# Varying an antibody Fv against a nuclear transport factor 2 family protein

Target, from Sphingobacteriaceae: MKLNLLRFVFLSCLSMLTLTAQAQKIDKEFRSFYKGLQRNIETDRVEAITNIVHFPLQTIYWVDELNNLSEEEKRDGLLESEDFDRYRSVIFNEDVKRIIPRRQVEQVQQIDIESSGDYYKKLAELIDPGSTLLELYCQYGEYDTVGDNYFAFVFGKVNGEYRILAYYTDTRVKE

Starting Fv: VH: DVQLQESGPSLVKPSQTLSLTCSVTGDSKSAGFLSWIRKFPGNRLEYMGYVNPPEGVNYNPSLKSRISITRDTSKNQYYLDLNSVTTEDTATYYCANRLSKYWGQGTLVTVSA VL: DIVLTQSPATLSVTPGNSVSLSCRASQSVGEYLHWYQQKSHESPRLLIKFASYLVSGIPSRFSGSGSGTDFTLSINSVETEDFGMYFCQQHLVFPYTFGGGTKLEIK

The predicted pose of the binder on its target:
Amino acid sequence: MKLNLLRFVFLSCLSMLTLTAQAQKIDKEFRSFYKGLQRNIETDRVEAITNIVHFPLQTIYWVDELNNLSEEEKRDGLLESEDFDRYRSVIFNEDVKRIIPRRQVEQVQQIDIESSGDYYKKLAELIDPGSTLLELYCQYGEYDTVGDNYFAFVFGKVNGEYRILAYYTDTRVKE
Amino acid sequence: DVQLQESGPSLVKPSQTLSLTCSVTGDSKSAGFLSWIRKFPGNRLEYMGYVNPPEGVNYNPSLKSRISITRDTSKNQYYLDLNSVTTEDTATYYCANRLSKYWGQGTLVTVSA
Amino acid sequence: DIVLTQSPATLSVTPGNSVSLSCRASQSVGEYLHWYQQKSHESPRLLIKFASYLVSGIPSRFSGSGSGTDFTLSINSVETEDFGMYFCQQHLVFPYTFGGGTKLEIK
């Protein structure tokens, strides 16, 4: 069935209101933060990257084993500032350096905290009131940004400034 | 390679909850996000929502609070619940990975009194 | 939601001839557009990712082009197994909407 342009315009107005509300949740401040992140990752600016990480950084690995971890093992997934230099290259590895500089900010998704599991609800305790969690999830293959491997970064505003709150993938950061 | 298979009832009455299961087998590194997509009579496809590995979700606003997507990692299964169905929810339901490279076979669900 | 408009709705072609299928987006999606084929009683099959990248295992007679709002799927020398439905999907802005489809049929 072919939609008439006039009928589509009327229904589209209602959908456009909903879409506009969703699209405006990625604010200009985050867009500026994200461009800075991309530049600093691409040029390997260690101090600049470290300055935008929230500590403790959540690094619990994610391989369908999360529900089998003890509370102690979950706490071991928290990376303190003193340990960051040791593990930084595991997080900001060659794939992250290749992929994030090319990943458009529109692919960052707002997390629906109320509908999400405890991982995000605990992260949400860190962020400023009235703000939300943002996630960049990158799935990729050996020779492109689409495939079988993945990593994700979770961001949030802490004391008025965007920070990296978490990193997850299917392997542990701490050995 | 990842294999996906939908299961659940083929007939649901109006006002009830439609509940489907997606079973995932194969290389877990290939799973990624798990999505639910439905195809209506007349070949219209609708992206319903996804759940990511830490159980973060994103739902199509057209489905509002009617939809819930969850997972059970111990069984490697993903679930779709759609509340308060009407005959307009009659469709073939698919689970798929994030880029929809791997799809299940689809399951037809008819909503009828 | 971003609306994807596919045209024509139905395309009749004699095997051996070439065809082009159109997908137009209501706003720019950059290169975040994918093409699927769906035959009767089968699940959709991903043909082209990111507007122009041919998926491994898909015959080279399929190609994609375009960016922004206007996209084309081309099939050079259509074969009998190519008949079926073709859908485009944008993957830039959630929800990741699909086009209405083009039916490719013999004749």

The target site includes an aromatic patch (Tyr119, Tyr120, Tyr137, Tyr150, Tyr168), which meets VH, and a polar stretch from Gln104 to Gln109, which mostly meets VL. Binder residues are marked VH or VL, unmarked residues are the target's, and numbering is sequential along each chain. Every structure and outcome here is computed, with nothing measured in a lab.

## Trial 1: VH Trp52, VL Gly32

Tryptophan goes in place of VH Asn52, which hydrogen-bonds to Tyr120, Glu135 and Tyr168, and glycine in place of VL Tyr32, which contacts Gln104 and Gln107. The double substitution reduces predicted affinity. Tryptophan reaches Ile111 but drops the Glu135 bond, while glycine holds no lasting contact. Either loss could be responsible.

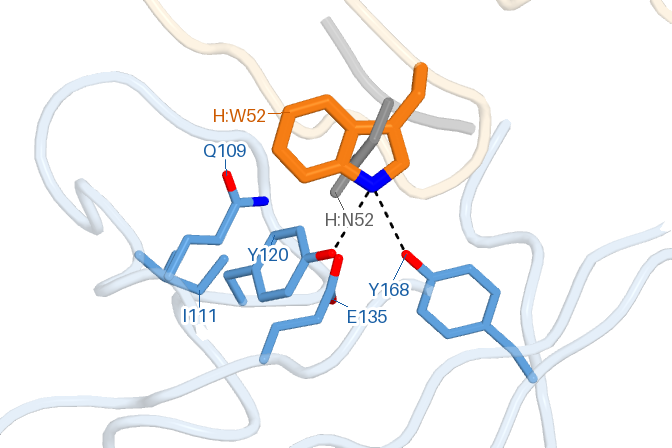
Tryptophan (new, orange) in place of VH Asn52 (old, gray), with target Ile111, Tyr120, Glu135 and Tyr168 (blue). In every panel, a dashed line is a polar contact in that particular model; the text counts only contacts that most of the models share.

## Trial 2: VH Thr56

Threonine goes in place of VH Gly56, a CDR-H2 residue grazing Ser116 and Tyr120. Modelled binding appears diminished. Threonine packs against Ile111 and Tyr120, but the pose moves and VH Asn52 loses its bonds to Tyr120 and Tyr168. A side chain here probably displaces the loop.

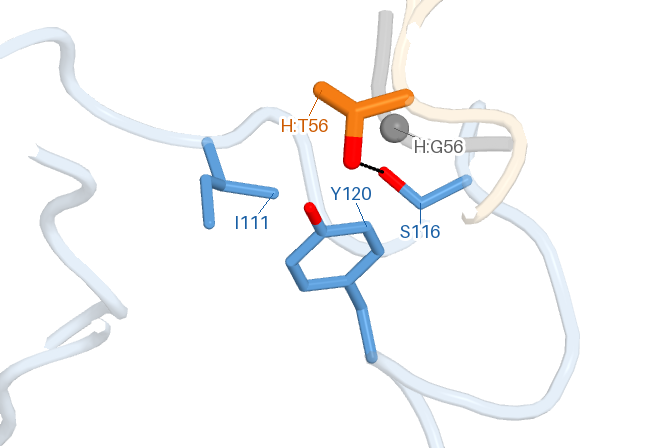
Threonine in place of VH Gly56, near Ile111, Ser116 and Tyr120.

## Trial 3: VH Phe50

Phenylalanine goes in place of VH Tyr50, which brushes Gln109. Predicted affinity roughly equals that of the running best, and the change is not kept. The ring now rests on Gln109, and the hydroxyl seems dispensable.

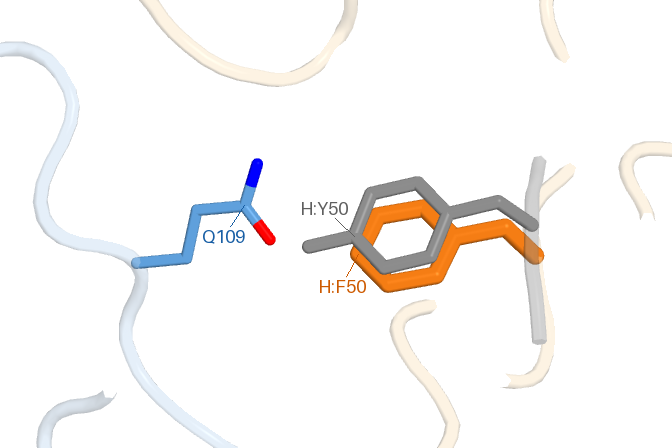
Phenylalanine in place of VH Tyr50, beside Gln109.

## Trial 4: VH Tyr33, Val54, Val99

Tyrosine goes in place of VH Phe33, which lies on Tyr137. Valines replace VH Pro54, nestled against Trp62, Tyr119, Tyr120 and Tyr168, and VH Leu99, which has no stable contact. Computed affinity moves downward. VH Tyr33 bonds to Glu135 and VH Val99 meets Gln139 and Val146, but VH Val54 loses Trp62. The effects cannot be separated.

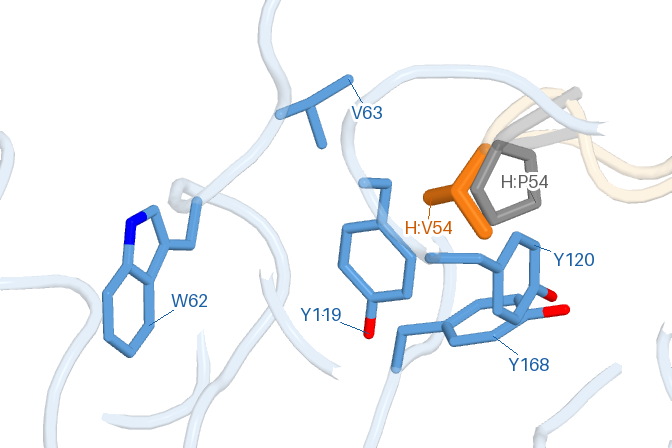
Valine in place of VH Pro54, with Trp62, Tyr119, Tyr120 and Tyr168.

## Trial 5: VH Gly98, Arg102

In CDR-H3, glycine goes in place of VH Arg98, which leans on Tyr137, and arginine in place of VH Tyr102, which has no persistent contact. The pair is about neutral for predicted affinity and is set aside. Glycine only skims Gln139 and the new arginine finds no steady partner, suggesting that the lost Tyr137 contact adds little.

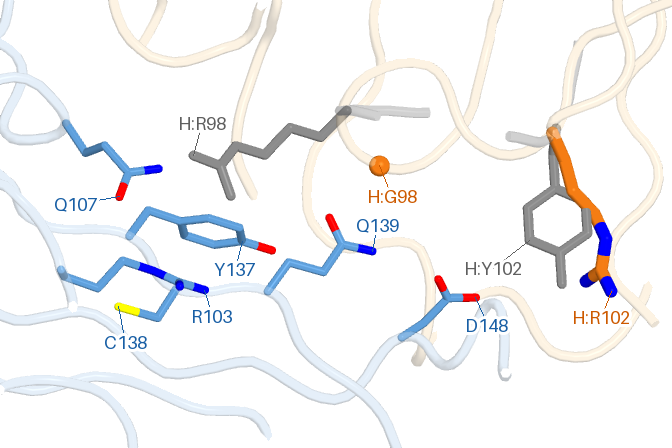
Glycine in place of VH Arg98 and arginine in place of VH Tyr102, with Tyr137, Gln139 and Asp148.

## Trial 6: VH Leu33, Leu53, Pro55

Leucines go in place of VH Phe33, on Tyr137, and VH Pro53, on Trp62 and Tyr150. Proline replaces VH Glu55, whose backbone pairs with Gly117. Predicted binding appears greatly diminished, and no reliable pose emerges. Moving a proline may reshape CDR-H2, and proline lacks a backbone NH to donate, but no change is isolated.

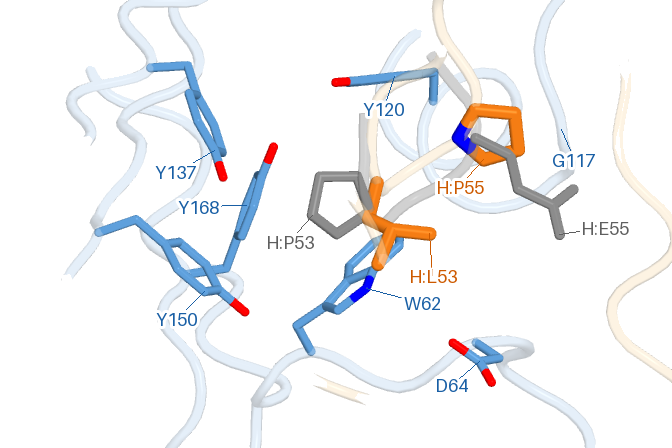
Leucine in place of VH Pro53 and proline in place of VH Glu55, with Trp62, Gly117 and Tyr150.

## Trial 7: VH Pro58, Gln102, VL Gln32

Proline goes in place of VH Asn58, hydrogen-bonded to Gln109. Glutamines replace the unengaged VH Tyr102 and VL Tyr32, which lies against Gln104 and Gln107. Expected affinity about matches that of the running best, which stays. Proline packs against Gln109, VH Gln102 stays unengaged, and VL Gln32 grazes Arg103 and Gln107. A new bond from VH Tyr50 to Gln109 may offset the losses.

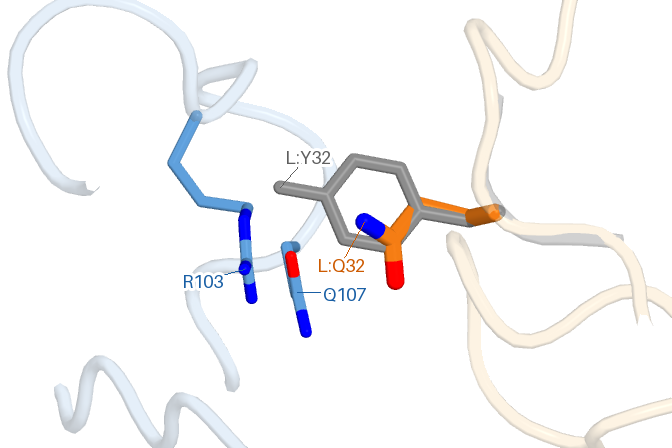
Glutamine in place of VL Tyr32, near Arg103 and Gln107, with the old binder overlaid on the new pose.

## Trial 8: VH Trp56

Tryptophan goes in place of VH Gly56, close to Ser116 and Tyr120. Computed affinity moves sharply downward. The complex cannot be placed with confidence, probably because the indole is far too large for this spot.

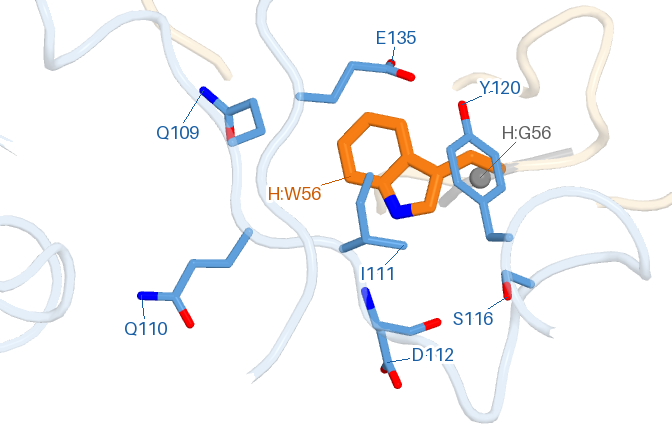
Tryptophan in place of VH Gly56, with Ile111, Ser116 and Tyr120.

## Trial 9: VH Gln55, Leu56, VL Gly94

Glutamine goes in place of VH Glu55, paired with Gly117, leucine in place of VH Gly56, beside Tyr120, and glycine in place of VL Phe94, which skims Gln109. The substitutions reduce predicted affinity. The Gly117 bond survives, VL Gly94 disengages, and leucine packs against Gln109, Ile111, Tyr120 and Glu135. As with threonine, the pose moves and VH Pro54 leaves Trp62, making leucine the likeliest cause.

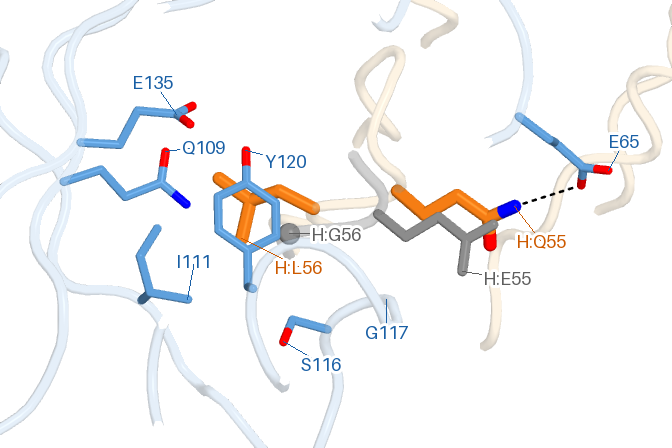
Glutamine in place of VH Glu55 and leucine in place of VH Gly56, with Ile111, Gly117 and Tyr120.

## Trial 10: VH Asp99

Aspartate goes in place of VH Leu99, which holds no steady contact. Modelled binding appears enhanced, and this becomes the running best. Aspartate settles against Gln139, and in the adjusted pose VL gains contacts with Arg103, Gln104 and Gln107. A short polar side chain plausibly suits the glutamine better than leucine does.

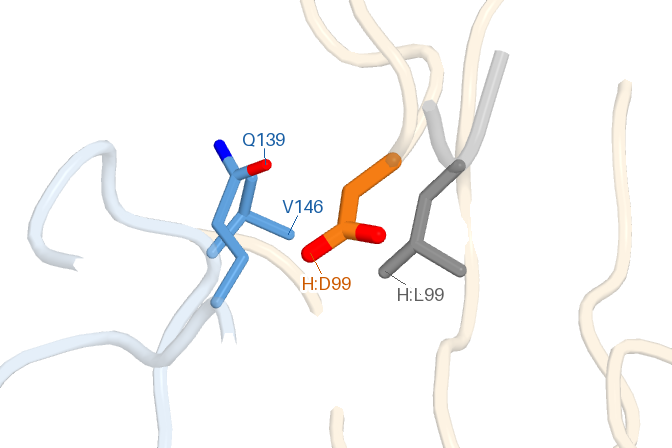
Aspartate in place of VH Leu99, with Gln139 and Val146.

## Trial 11: VH Leu33, Ala54, Asn99

Leucine goes in place of VH Phe33, on Tyr137, alanine in place of VH Pro54, in the aromatic patch, and asparagine in place of VH Asp99, on Gln139. Predicted affinity exceeds that of the running best, and all three carry forward. VH Leu33 adds a backbone bond to Tyr137, alanine keeps the tyrosines but loses Trp62, and asparagine lightly touches Gln139 and Asp148. Removing negative charge near Asp148 may help, though the credit cannot be divided.

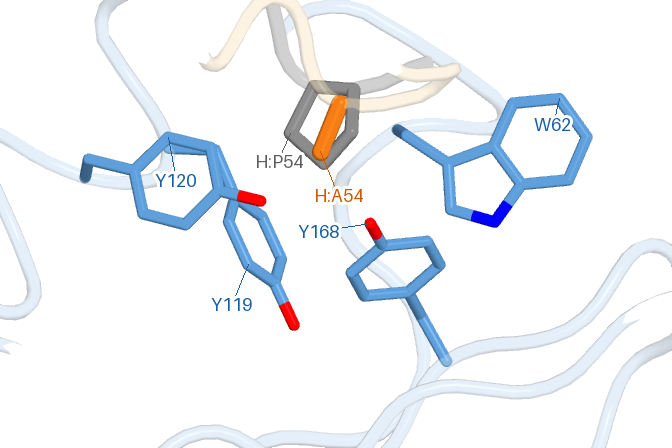
Alanine in place of VH Pro54, with Trp62, Tyr119, Tyr120 and Tyr168.

## Trial 12: VH Pro54, Asn98

Proline returns in place of VH Ala54, against Tyr119, Tyr120 and Tyr168, and asparagine replaces VH Arg98, which contacts Gln107 and Tyr137. Computed affinity moves upward, and both changes are kept. Proline meets the same tyrosines, while asparagine packs against Gln139. A stiffer CDR-H2, a better-fitting CDR-H3 or both could explain the gain.

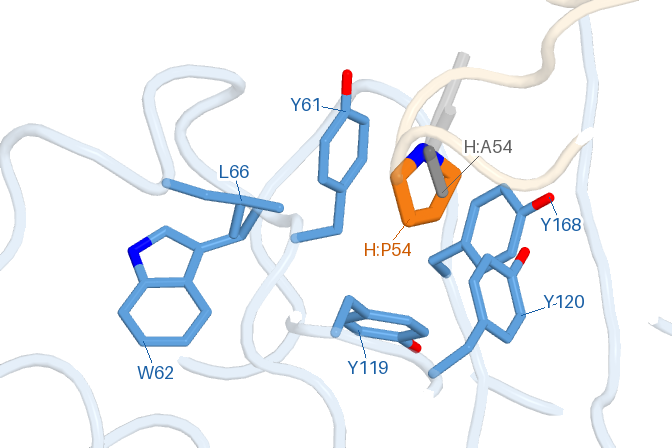
Proline in place of VH Ala54, with Tyr119, Tyr120 and Tyr168.

## Trial 13: VH Trp53

Tryptophan goes in place of VH Pro53, now seated against Tyr137, Tyr150 and Tyr168. The substitution greatly reduces predicted affinity. Tryptophan contacts Trp62 and Val63 instead, and VL loses backbone-mediated bonds to Gln104 and Gln107. The tyrosine cluster seems to need a compact residue.

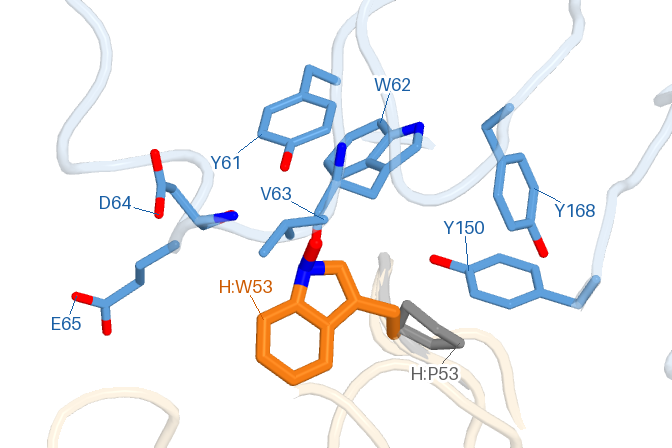
Tryptophan in place of VH Pro53, with Trp62, Val63, Tyr150 and Tyr168.

## Trial 14: VH Arg33

Arginine goes in place of VH Leu33, which packs against and backbone-bonds to Tyr137. Modelled binding appears enhanced, giving a new running best. Arginine keeps both contacts, VH Lys101 gains Val146 and Gly147, and VH Asn52 trades Tyr120 and Tyr168 for Tyr137. A cation can favor an aromatic face, but the contacts do not establish the reason.

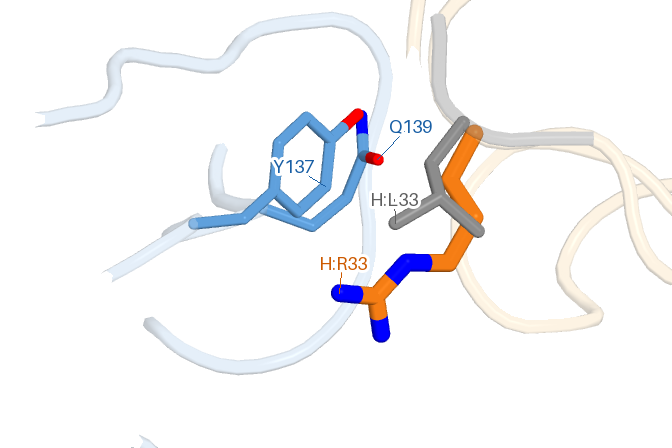
Arginine in place of VH Leu33, with Tyr137 and Gln139.

## Trial 15: VH Asn30, Tyr33, Asn56

Asparagines go in place of VH Ser30, grazing Asp148, and VH Gly56, grazing Ser116 and Tyr120. Tyrosine replaces VH Arg33, on Tyr137. Predicted affinity trails far behind that of the running best. VH Asn30 meets Asp148, VH Tyr33 bonds to Glu135 and VH Asn56 meets Ile111 and Tyr120, but VH Val57 leaves Ser115 and VH Asn98 loses its Gly147 bond. Crowding at VH 56 is again a suspect, as is losing the arginine.

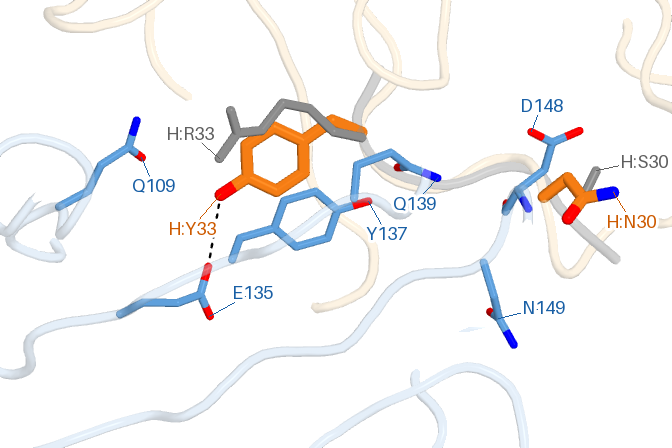
Tyrosine in place of VH Arg33 and asparagine in place of VH Ser30, with Glu135, Tyr137 and Asp148.

## Trial 16: VL Tyr49

Tyrosine goes in place of framework residue VL Lys49, which forms a salt bridge with Glu142 and contacts Tyr143 and Val146. Computed affinity hardly moves, and lysine stays. Tyrosine retains only Tyr143 and Val146, so the salt bridge seems replaceable.

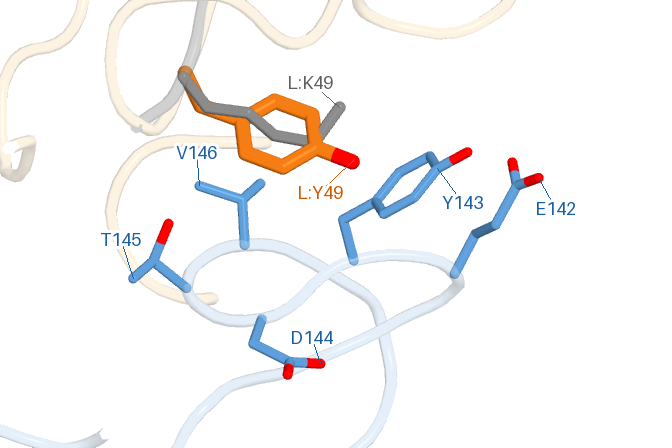
Tyrosine in place of VL Lys49, with Glu142, Tyr143 and Val146.

## Trial 17: VH Arg50

Arginine goes in place of VH Tyr50, at the edge of Gln109. The substitution sharply reduces predicted affinity and leaves no trustworthy pose. Since phenylalanine is tolerated, the position may need an uncharged ring, perhaps to support the Fv itself.

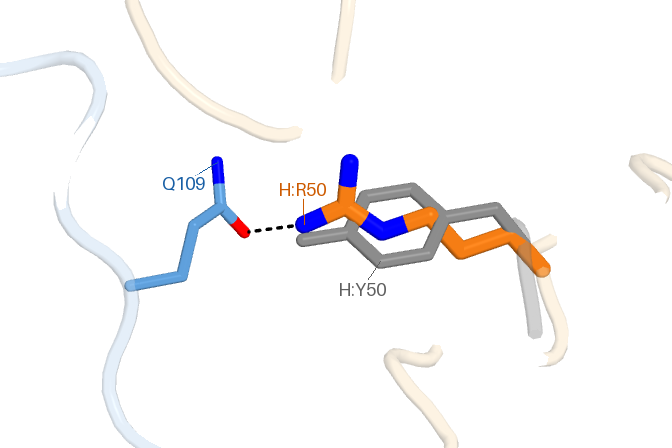
Arginine in place of VH Tyr50, beside Gln109.

## What the target wants

The best design comes from trial 14 and differs from the start at VH Arg33, Asn98 and Asn99. Its predicted binding is far better, with a confidently modelled interface.

Final Fv: VH: DVQLQESGPSLVKPSQTLSLTCSVTGDSKSAGRLSWIRKFPGNRLEYMGYVNPPEGVNYNPSLKSRISITRDTSKNQYYLDLNSVTTEDTATYYCANNNSKYWGQGTLVTVSA VL: DIVLTQSPATLSVTPGNSVSLSCRASQSVGEYLHWYQQKSHESPRLLIKFASYLVSGIPSRFSGSGSGTDFTLSINSVETEDFGMYFCQQHLVFPYTFGGGTKLEIK

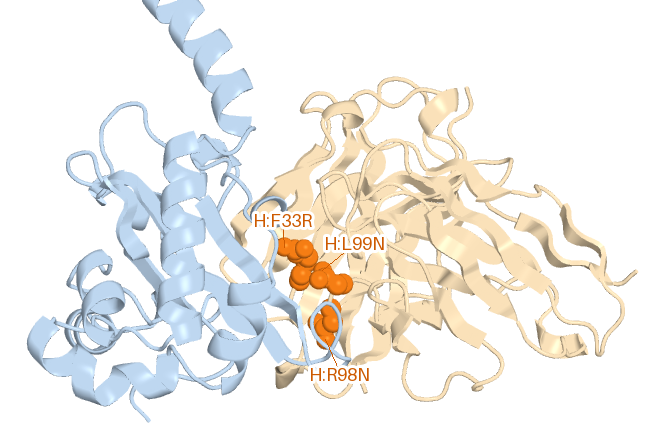
The final complex, target pale blue and binder pale orange, with side chains that differ from the start as orange spheres.

The predictions favor a compact CDR-H2, with VH Pro53 and Pro54 against the tyrosine patch, glycine at VH 56, and backbone bonds from VH 55 and 57 to Gly117 and Ser116. They favor arginine at VH 33 against Tyr137, and short polar side chains at VH 98 and 99 by Gln139 and the loop from Thr145 to Asp148. VL Tyr32 and CDR-L3 cover Arg103 to Gln107, although VL 32 shows some tolerance, and VL 49 accepts lysine or tyrosine.

The predictions argue against bulk at VH 53, any side chain tried at VH 56, and arginine in place of the ring at VH 50. Added contacts at a changed residue often accompany weaker predicted binding, so each is best weighed against what the rest of the interface loses.